A site made of one helix and its neighbouring loops poses a mixed chemical problem: a binder must cover leucine, proline and tyrosine side chains while accommodating the charged and amide groups around them. Here the site belongs to a bacterial DUF4276 family protein, and the binder is a nanobody. All structures and binding effects described are computed, not measured.

Target sequence: MKEIRYTLLSDGSSDKALLPILTWLLRLHGVECAIQSQWADFRRLPQQPQDHSKRIELSLNLYPCDLLFIHRDAEKEPREKRVSEIKKAVEGIRESVSVPFICVVPVRMTEAWLLFDEAAIRRAAENPRGKQPLNLPNLSKCEELPDPKQYLCQLLRQASGLTGRRLKKFRAREREKIQRIAELIDDFSALQSLSAFQLLEADIKQMLKRQSW

Starting nanobody: EVQLVESGGGVVQPGGSLRLSCAASGFTFRRRMMSWVRQAPGKGPEWVSSILRSGGFTLYADSVKGRFTISRDNSKNTLYLQMNSLRPEDTALYYCARDLTYEQILSRNVVFAHSSQGTLVTVSS

In silico complex, binder last:
């Protein structure tokens, strides 16, 4: 195989932060060919479906791929409920889906997986040599945070060292900074102790073995 | 080999209606997203509308939304475009297309190779 193309269909645009993670996991588990990642972006379409089955079908048509990652934040629900909802949505497509798919369901939300790398957070805050102490959560507690996104935004603000008008400008671009954190992390192995990450990794390994990629 | 044959064009007055058809063969029609594209004289091709394979979701260019209705009959391998309240600026050669990409839809400058003649719609008083 000369290349693997994958598409990420996610709840929101901030979940593009998953792309570096998914590519890293594919590489970790033996994908040596070129990997082309795509995020299914419907924001510029004149109309957008809200039904999950229709969103999946549109993604497969507009973003053809060898592998589809379907993301849902777990929020307050068990991961298995979100996985069941995704599988049910795939079954709701009248013609069978021939492309393999993998469910991506972080506990609470995607940002829970971005809280562990202090250096990446400082670099994304454009203050890599900053000395402000950051109160990073213990890794084991990242899945217990009620609002990982807000926690991550607070870490970015602290890492920036900014106040006043400069901080106000910084806060207007926090979504971009979150994406930047994922791009700056080169090793996600710390996440391998997190339950939802372990399940995603296991699903990737099983899929790669089944497809002989 | 993929074949798409358009029909139903003609000359109408402003405010009139036409229904276009596209007969498809050489592929599994019910598994493909289908689209209408038009090309006005002296202009590049422009995306008009798309419909998912199930028929359960449709997309329209802003210029035609509310006036045109795309539909399909998977049992007959046929795509339709009902055009109401036609305007002179709808004058164009109309083509159907399979599997347009996101960029082709957004750019409004659809570049594709096809062998069909299209069907001409002329709206004039």

Numbering is sequential along each chain and follows no antibody scheme. Substitutions are always in the binder, and each variant is compared with the parent sequence, the best design so far.

## Variant 1: Tyr102Pro

Binder Tyr102 lies against target Leu45, Leu62 and Tyr63 and hydrogen-bonds to the backbone of target Asp41. The predicted affinity of the Tyr102Pro variant comes out far ahead of the parent's.

Proline retains only the Leu62 and Tyr63 contacts. Elsewhere, binder Arg53 gains a backbone hydrogen bond to target Asn61, and binder Arg30 loses its salt bridge to target Glu95. Proline restricts the backbone, which may hold the loop in a favorable shape. The substitution is carried forward.

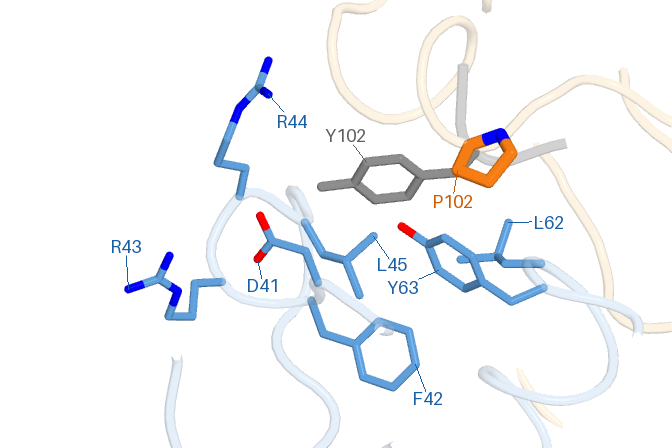
Tyr102Pro, with the old side chain gray, the new one orange, and target residues including Asp41, Leu45, Leu62 and Tyr63 blue. The close-ups each come from a single predicted structure, whose polar contacts are dashed; the discussion ignores those that don't recur across predictions.

## Variant 2: Leu52Gln/Arg53Lys/Leu59Val

Binder Leu52 rests on the target helix at Glu57, Leu58 and Asn61, binder Arg53 bonds to target Asn61 and Glu95, and binder Leu59 touches target Gln47. With Leu52Gln/Arg53Lys/Leu59Val in place, predicted binding is far weaker.

No reliable bound structure emerges, so contacts cannot explain the loss. The parent sequence stays.

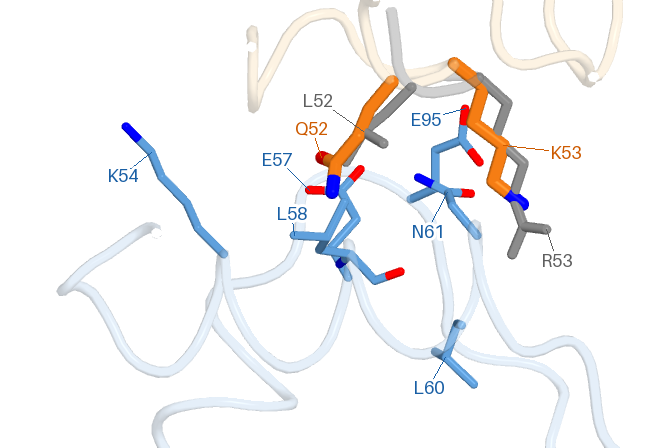
Leu52Gln/Arg53Lys near target Glu57, Leu58, Asn61 and Glu95.

## Variant 3: Leu106Val

Binder Leu106 meets Arg44 and Leu45 in a target loop. If Leu106Val is tested, it is expected to come out ahead of the parent sequence.

Valine touches only Arg44, so added contact is not the explanation. Branching at the beta carbon, which limits conformational freedom, may suit this position. Val106 is kept.

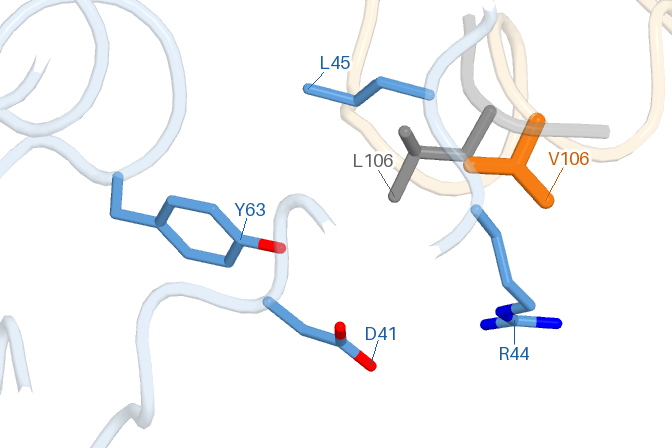
Leu106Val beside target Arg44 and Leu45.

## Variant 4: Arg53Thr

Binder Arg53 forms a salt bridge with target Glu95 and a backbone hydrogen bond with target Asn61. Introducing Arg53Thr is predicted to leave binding essentially unchanged.

Threonine keeps the backbone bond and gives up the salt bridge, while both it and binder Ser54 gain hydrogen bonds to target Glu57. These exchanges may balance. The substitution is not adopted.

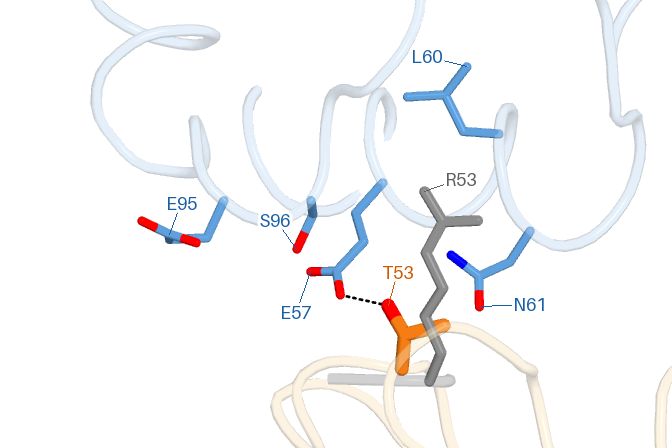
Arg53Thr among target Glu57, Asn61 and Glu95.

## Variant 5: Leu52Asp/Phe57Leu/Leu59Gln

Binder Leu52 sits on the target helix, Phe57 spans target Gln47, Gln48, Pro49 and Leu58, and Leu59 adjoins target Gln47. The computed affinity of Leu52Asp/Phe57Leu/Leu59Gln falls far behind that of the parent sequence, which stands.

The complex cannot be modelled with confidence. Aspartate may be repelled by target Glu57, and losing the aromatic ring may cost packing, but neither effect is isolated.

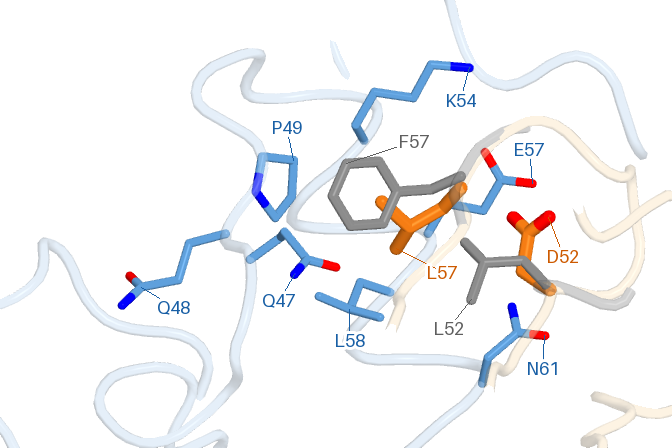
Leu52Asp/Phe57Leu laid onto the parent's pose, near target Gln47, Pro49, Glu57 and Leu58.

## Variant 6: Val106Ile

Binder Val106 contacts only target Arg44. With Val106Ile in place, modelled binding is about the same as for the parent sequence.

Isoleucine also reaches target Leu45, while binder Phe57 loses touch with target Leu58. Both beta-branched residues serve, suggesting that shape matters more here than reaching Leu45. Valine remains.

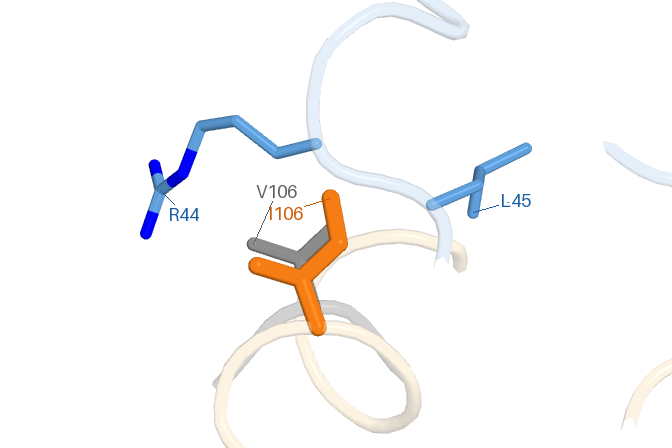
Val106Ile against target Arg44 and Leu45.

## Variant 7: Met33Leu/Leu52Thr/Arg53Thr

Binder Met33 covers target Asn61 and Leu62, Leu52 lies along the same helix, and Arg53 links target Asn61 and Glu95. If tested, Met33Leu/Leu52Thr/Arg53Thr is expected to finish level with the parent sequence.

Leu33 and Thr52 preserve their predecessors' contacts. Binder Thr53 and Ser54 gain hydrogen bonds to target Glu57, and binder Arg30 takes over the Glu95 salt bridge. Smaller residues apparently cover the helix adequately, but none is carried forward.

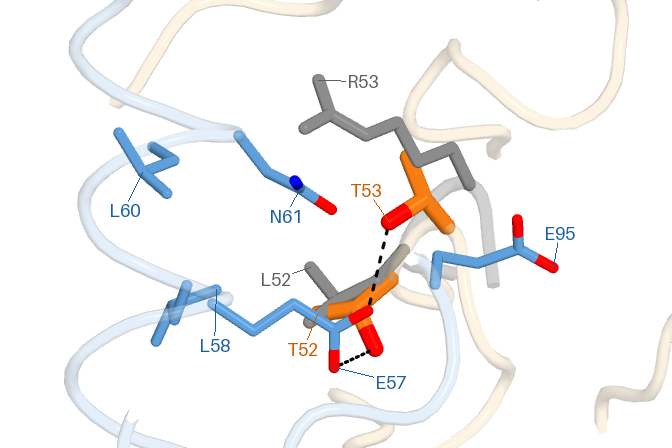
Leu52Thr/Arg53Thr facing target Glu57, Leu58, Asn61 and Glu95.

## Variant 8: Thr58Ala

Binder Thr58 only grazes target Gln47. If Thr58Ala is introduced, the prediction is no appreciable change in binding.

Alanine makes the same marginal contact, so the threonine hydroxyl probably contributes little. The parent sequence is retained.

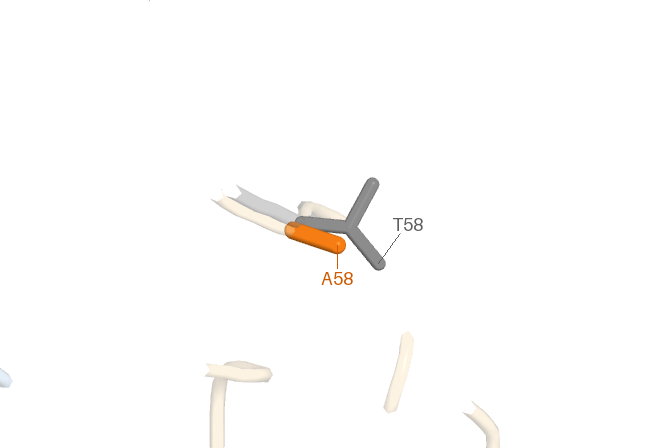
Thr58Ala, with no target residue close enough to draw.

## Variant 9: Arg31Lys/Met33Phe/Leu52Thr

Binder Arg31 has no steady partner, whereas Met33 and Leu52 together cover target Glu57, Leu58, Asn61 and Leu62. The predicted affinity of Arg31Lys/Met33Phe/Leu52Thr comes out even with the parent's.

Lys31 remains unengaged, Phe33 and Thr52 maintain the packing, and Thr52 hydrogen-bonds to target Glu57. Position 33 seems to accept varied hydrophobic shapes. The variant is set aside.

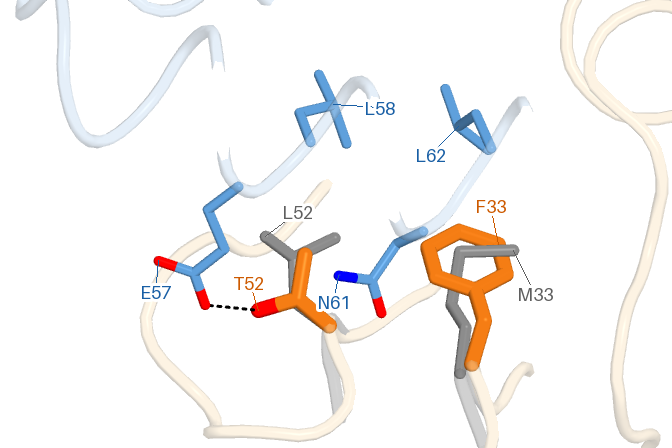
Met33Phe/Leu52Thr over target Glu57, Leu58, Asn61 and Leu62.

## Variant 10: Phe57Lys

The ring of binder Phe57 bridges the target's Gln47 to Pro49 loop and its helical Leu58. With Phe57Lys in place, computed binding is far weaker than for the parent sequence.

No dependable pose is found. A flexible, charged chain probably cannot replace a broad nonpolar face, and nearby target Lys54 may repel it. Phe57 stays.

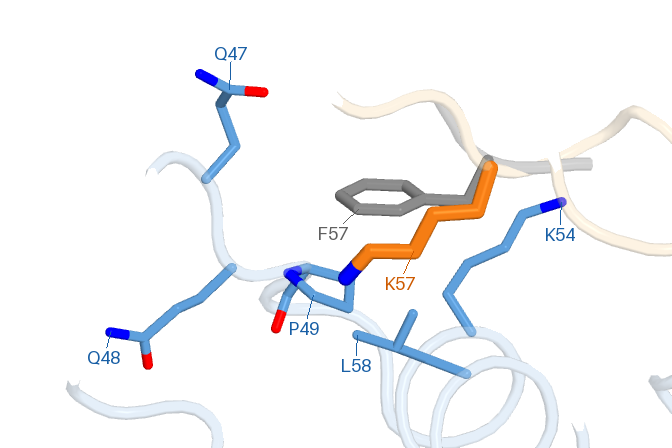
Phe57Lys laid onto the parent's pose, beside target Gln47, Pro49, Lys54 and Leu58.

## Variant 11: Pro102Val

Binder Pro102 nestles against target Leu62 and Tyr63. In a test, Pro102Val is expected to fall behind the parent sequence.

Valine touches the same pair, but binder Arg53 loses its bonds to target Asn61 and Glu95, and Phe57 leaves target Leu58. Proline, which is retained, may therefore help position the wider interface.

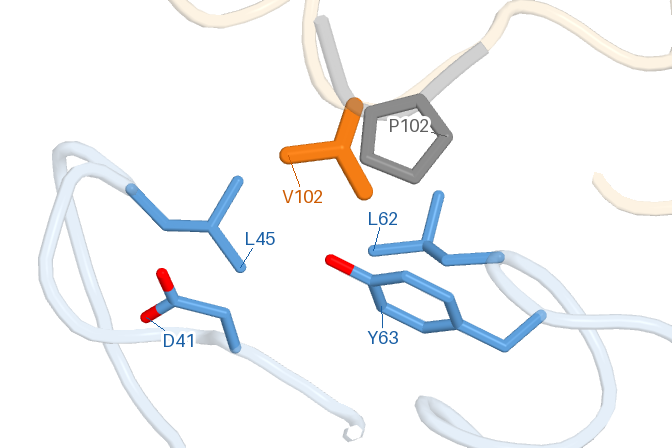
Pro102Val next to target Leu45, Leu62 and Tyr63.

## Variant 12: Leu52Ile/Ser54Pro/Leu59Ile

Binder Leu52 lies on the target helix, Ser54 hydrogen-bonds to target Glu57, and Leu59 touches target Gln47. If Leu52Ile/Ser54Pro/Leu59Ile is introduced, the predicted result is severely impaired binding.

Ile52 keeps the helix contacts, and Ile59 shifts to target Pro46. Pro54 touches target Glu57 and Glu95 but cannot donate a hydrogen bond, and binder Gly56 loses its backbone bond to target Lys54. Proline may disturb this loop, although its share of the loss is unknown. The parent sequence stands.

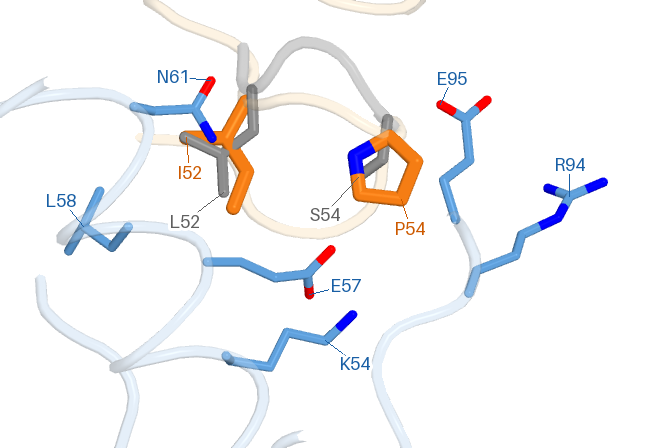
Leu52Ile/Ser54Pro near target Lys54, Glu57, Asn61 and Glu95.

## Variant 13: Pro102Tyr

Pro102Tyr restores the original residue where binder proline touches target Leu62 and Tyr63. Its modelled affinity comes out behind that of the parent sequence.

Tyrosine adds contacts with target Asp41, Phe42, Leu45 and the Arg44 backbone, yet binder Arg53 and Phe57 lose the same interactions as with valine. Extra local contact apparently cannot make up for poorer seating on the helix. Pro102 remains.

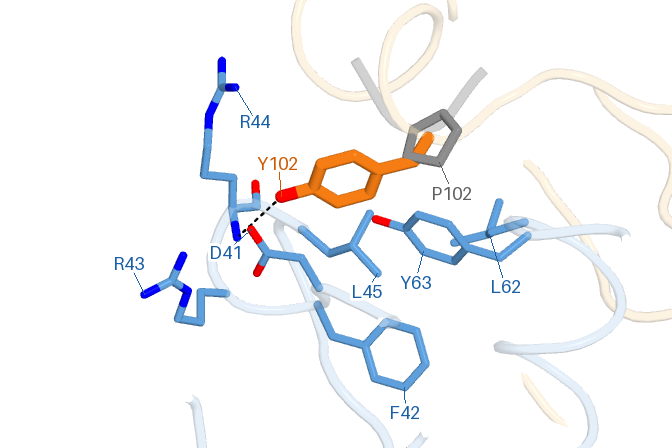
Pro102Tyr among target Asp41, Phe42, Arg44, Leu45, Leu62 and Tyr63.

## Variant 14: Leu52Thr/Arg53Asn/Val106Ile

Binder Leu52 covers target Glu57, Leu58 and Asn61, Arg53 engages target Asn61 and Glu95, and Val106 meets target Arg44. With Leu52Thr/Arg53Asn/Val106Ile in place, predicted binding is stronger than for the parent sequence.

Thr52 adds a hydrogen bond to Glu57, Asn53 makes a second one to Asn61, and Ile106 stays on Arg44. Binder Arg30 now pairs with Glu95. Amide pairing by Asn53 is a plausible cause, since the other two substitutions appeared in neutral variants, but it is not tested alone. All three are carried forward.

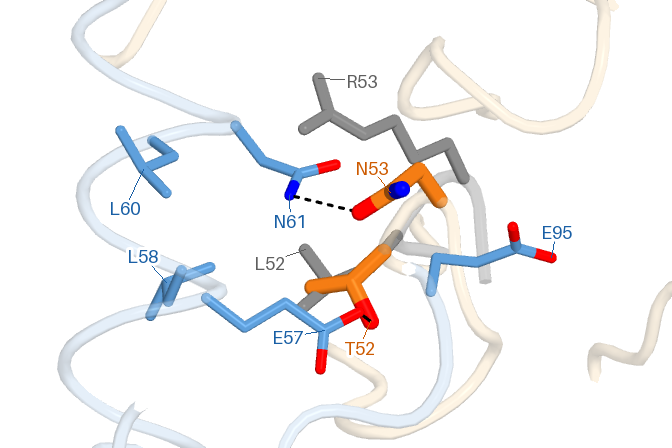
Leu52Thr/Arg53Asn against target Glu57, Leu58, Asn61 and Glu95.

## Variant 15: Arg31Thr/Phe57Leu/Ile106Val

In this parent, binder Arg31 hydrogen-bonds to the backbone of target Ser96, Phe57 spans the target's loop and helix, and Ile106 touches target Arg44. If tested, Arg31Thr/Phe57Leu/Ile106Val is expected to trail the parent sequence.

Val106 keeps its contact, but Thr31 has no steady partner. Leu57 touches target Pro49, Lys54 and Leu58 while missing Gln47 and Gln48. Either loss could explain the decline, and the variant is dropped.

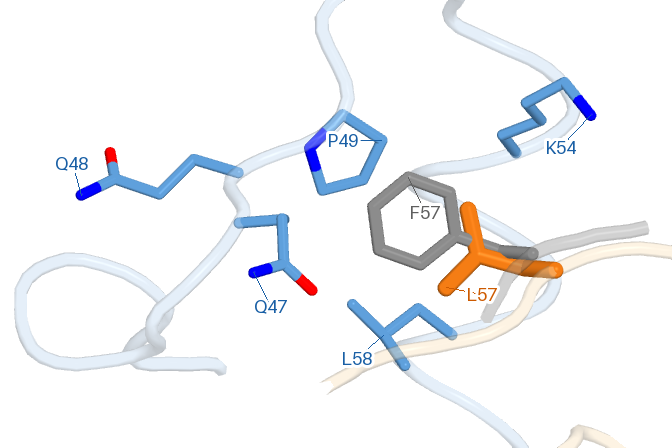
Phe57Leu beside target Gln47, Gln48, Pro49, Lys54 and Leu58.

## Variant 16: Thr58Leu

Binder Thr58 still just brushes target Gln47. Introducing Thr58Leu leaves computed binding about where it was.

Leucine likewise scarcely reaches Gln47, consistent with a peripheral position. Binder Phe57 gains contact with target Lys54, while binder Glu103 loses its salt bridge to target Arg44. Threonine is kept.

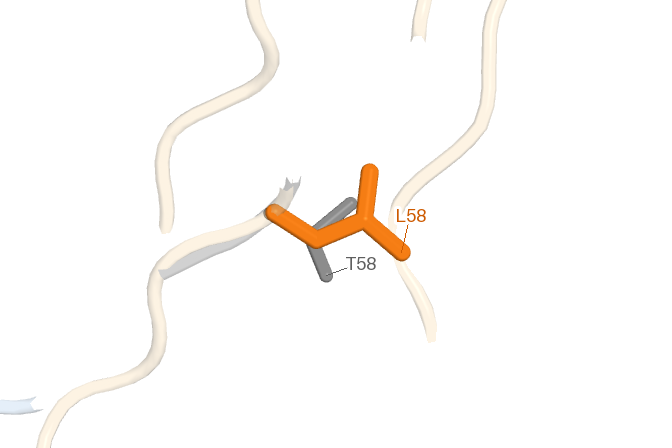
Thr58Leu, with no target residue near enough to show.

## What the target wants from a binder

The best design is variant 14, which carries Leu52Thr/Arg53Asn/Tyr102Pro/Leu106Ile relative to the start. It is predicted to bind far better than the starting nanobody, through a confidently modelled interface.

Final sequence: EVQLVESGGGVVQPGGSLRLSCAASGFTFRRRMMSWVRQAPGKGPEWVSSITNSGGFTLYADSVKGRFTISRDNSKNTLYLQMNSLRPEDTALYYCARDLTPEQIISRNVVFAHSSQGTLVTVSS

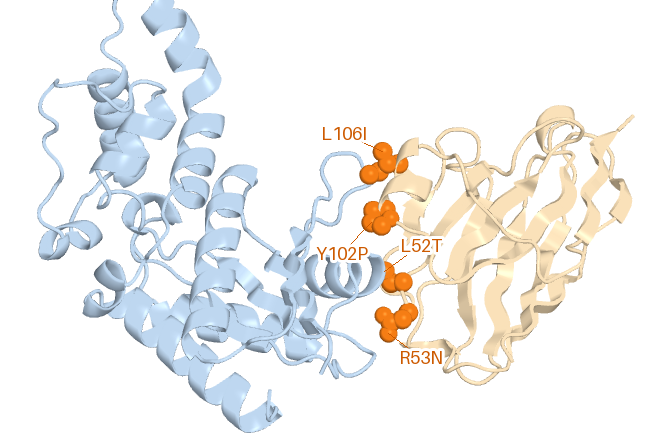
The final complex, with the target pale blue, the binder pale orange and the side chains that differ from the start as orange spheres.

The predictions favor two nonpolar anchors on the binder: phenylalanine at 57, between target Pro49 and Leu58, and proline at 102, against target Leu62 and Tyr63. They also favor a beta-branched valine or isoleucine at 106, beside target Arg44. Along the helix, the preferred combination is the small polar set Thr52, Asn53 and Ser54, which hydrogen-bonds to target Glu57 and Asn61. Binder position 33 appears to tolerate several hydrophobic residues, and 58 is indifferent to those tried.

The predictions disfavor lysine at binder position 57 and tyrosine or valine at 102. Leucine at 57, glutamine or aspartate at 52, proline at 54 and replacements of Leu59 also warrant caution, although they fared poorly only alongside other substitutions and were never tried alone.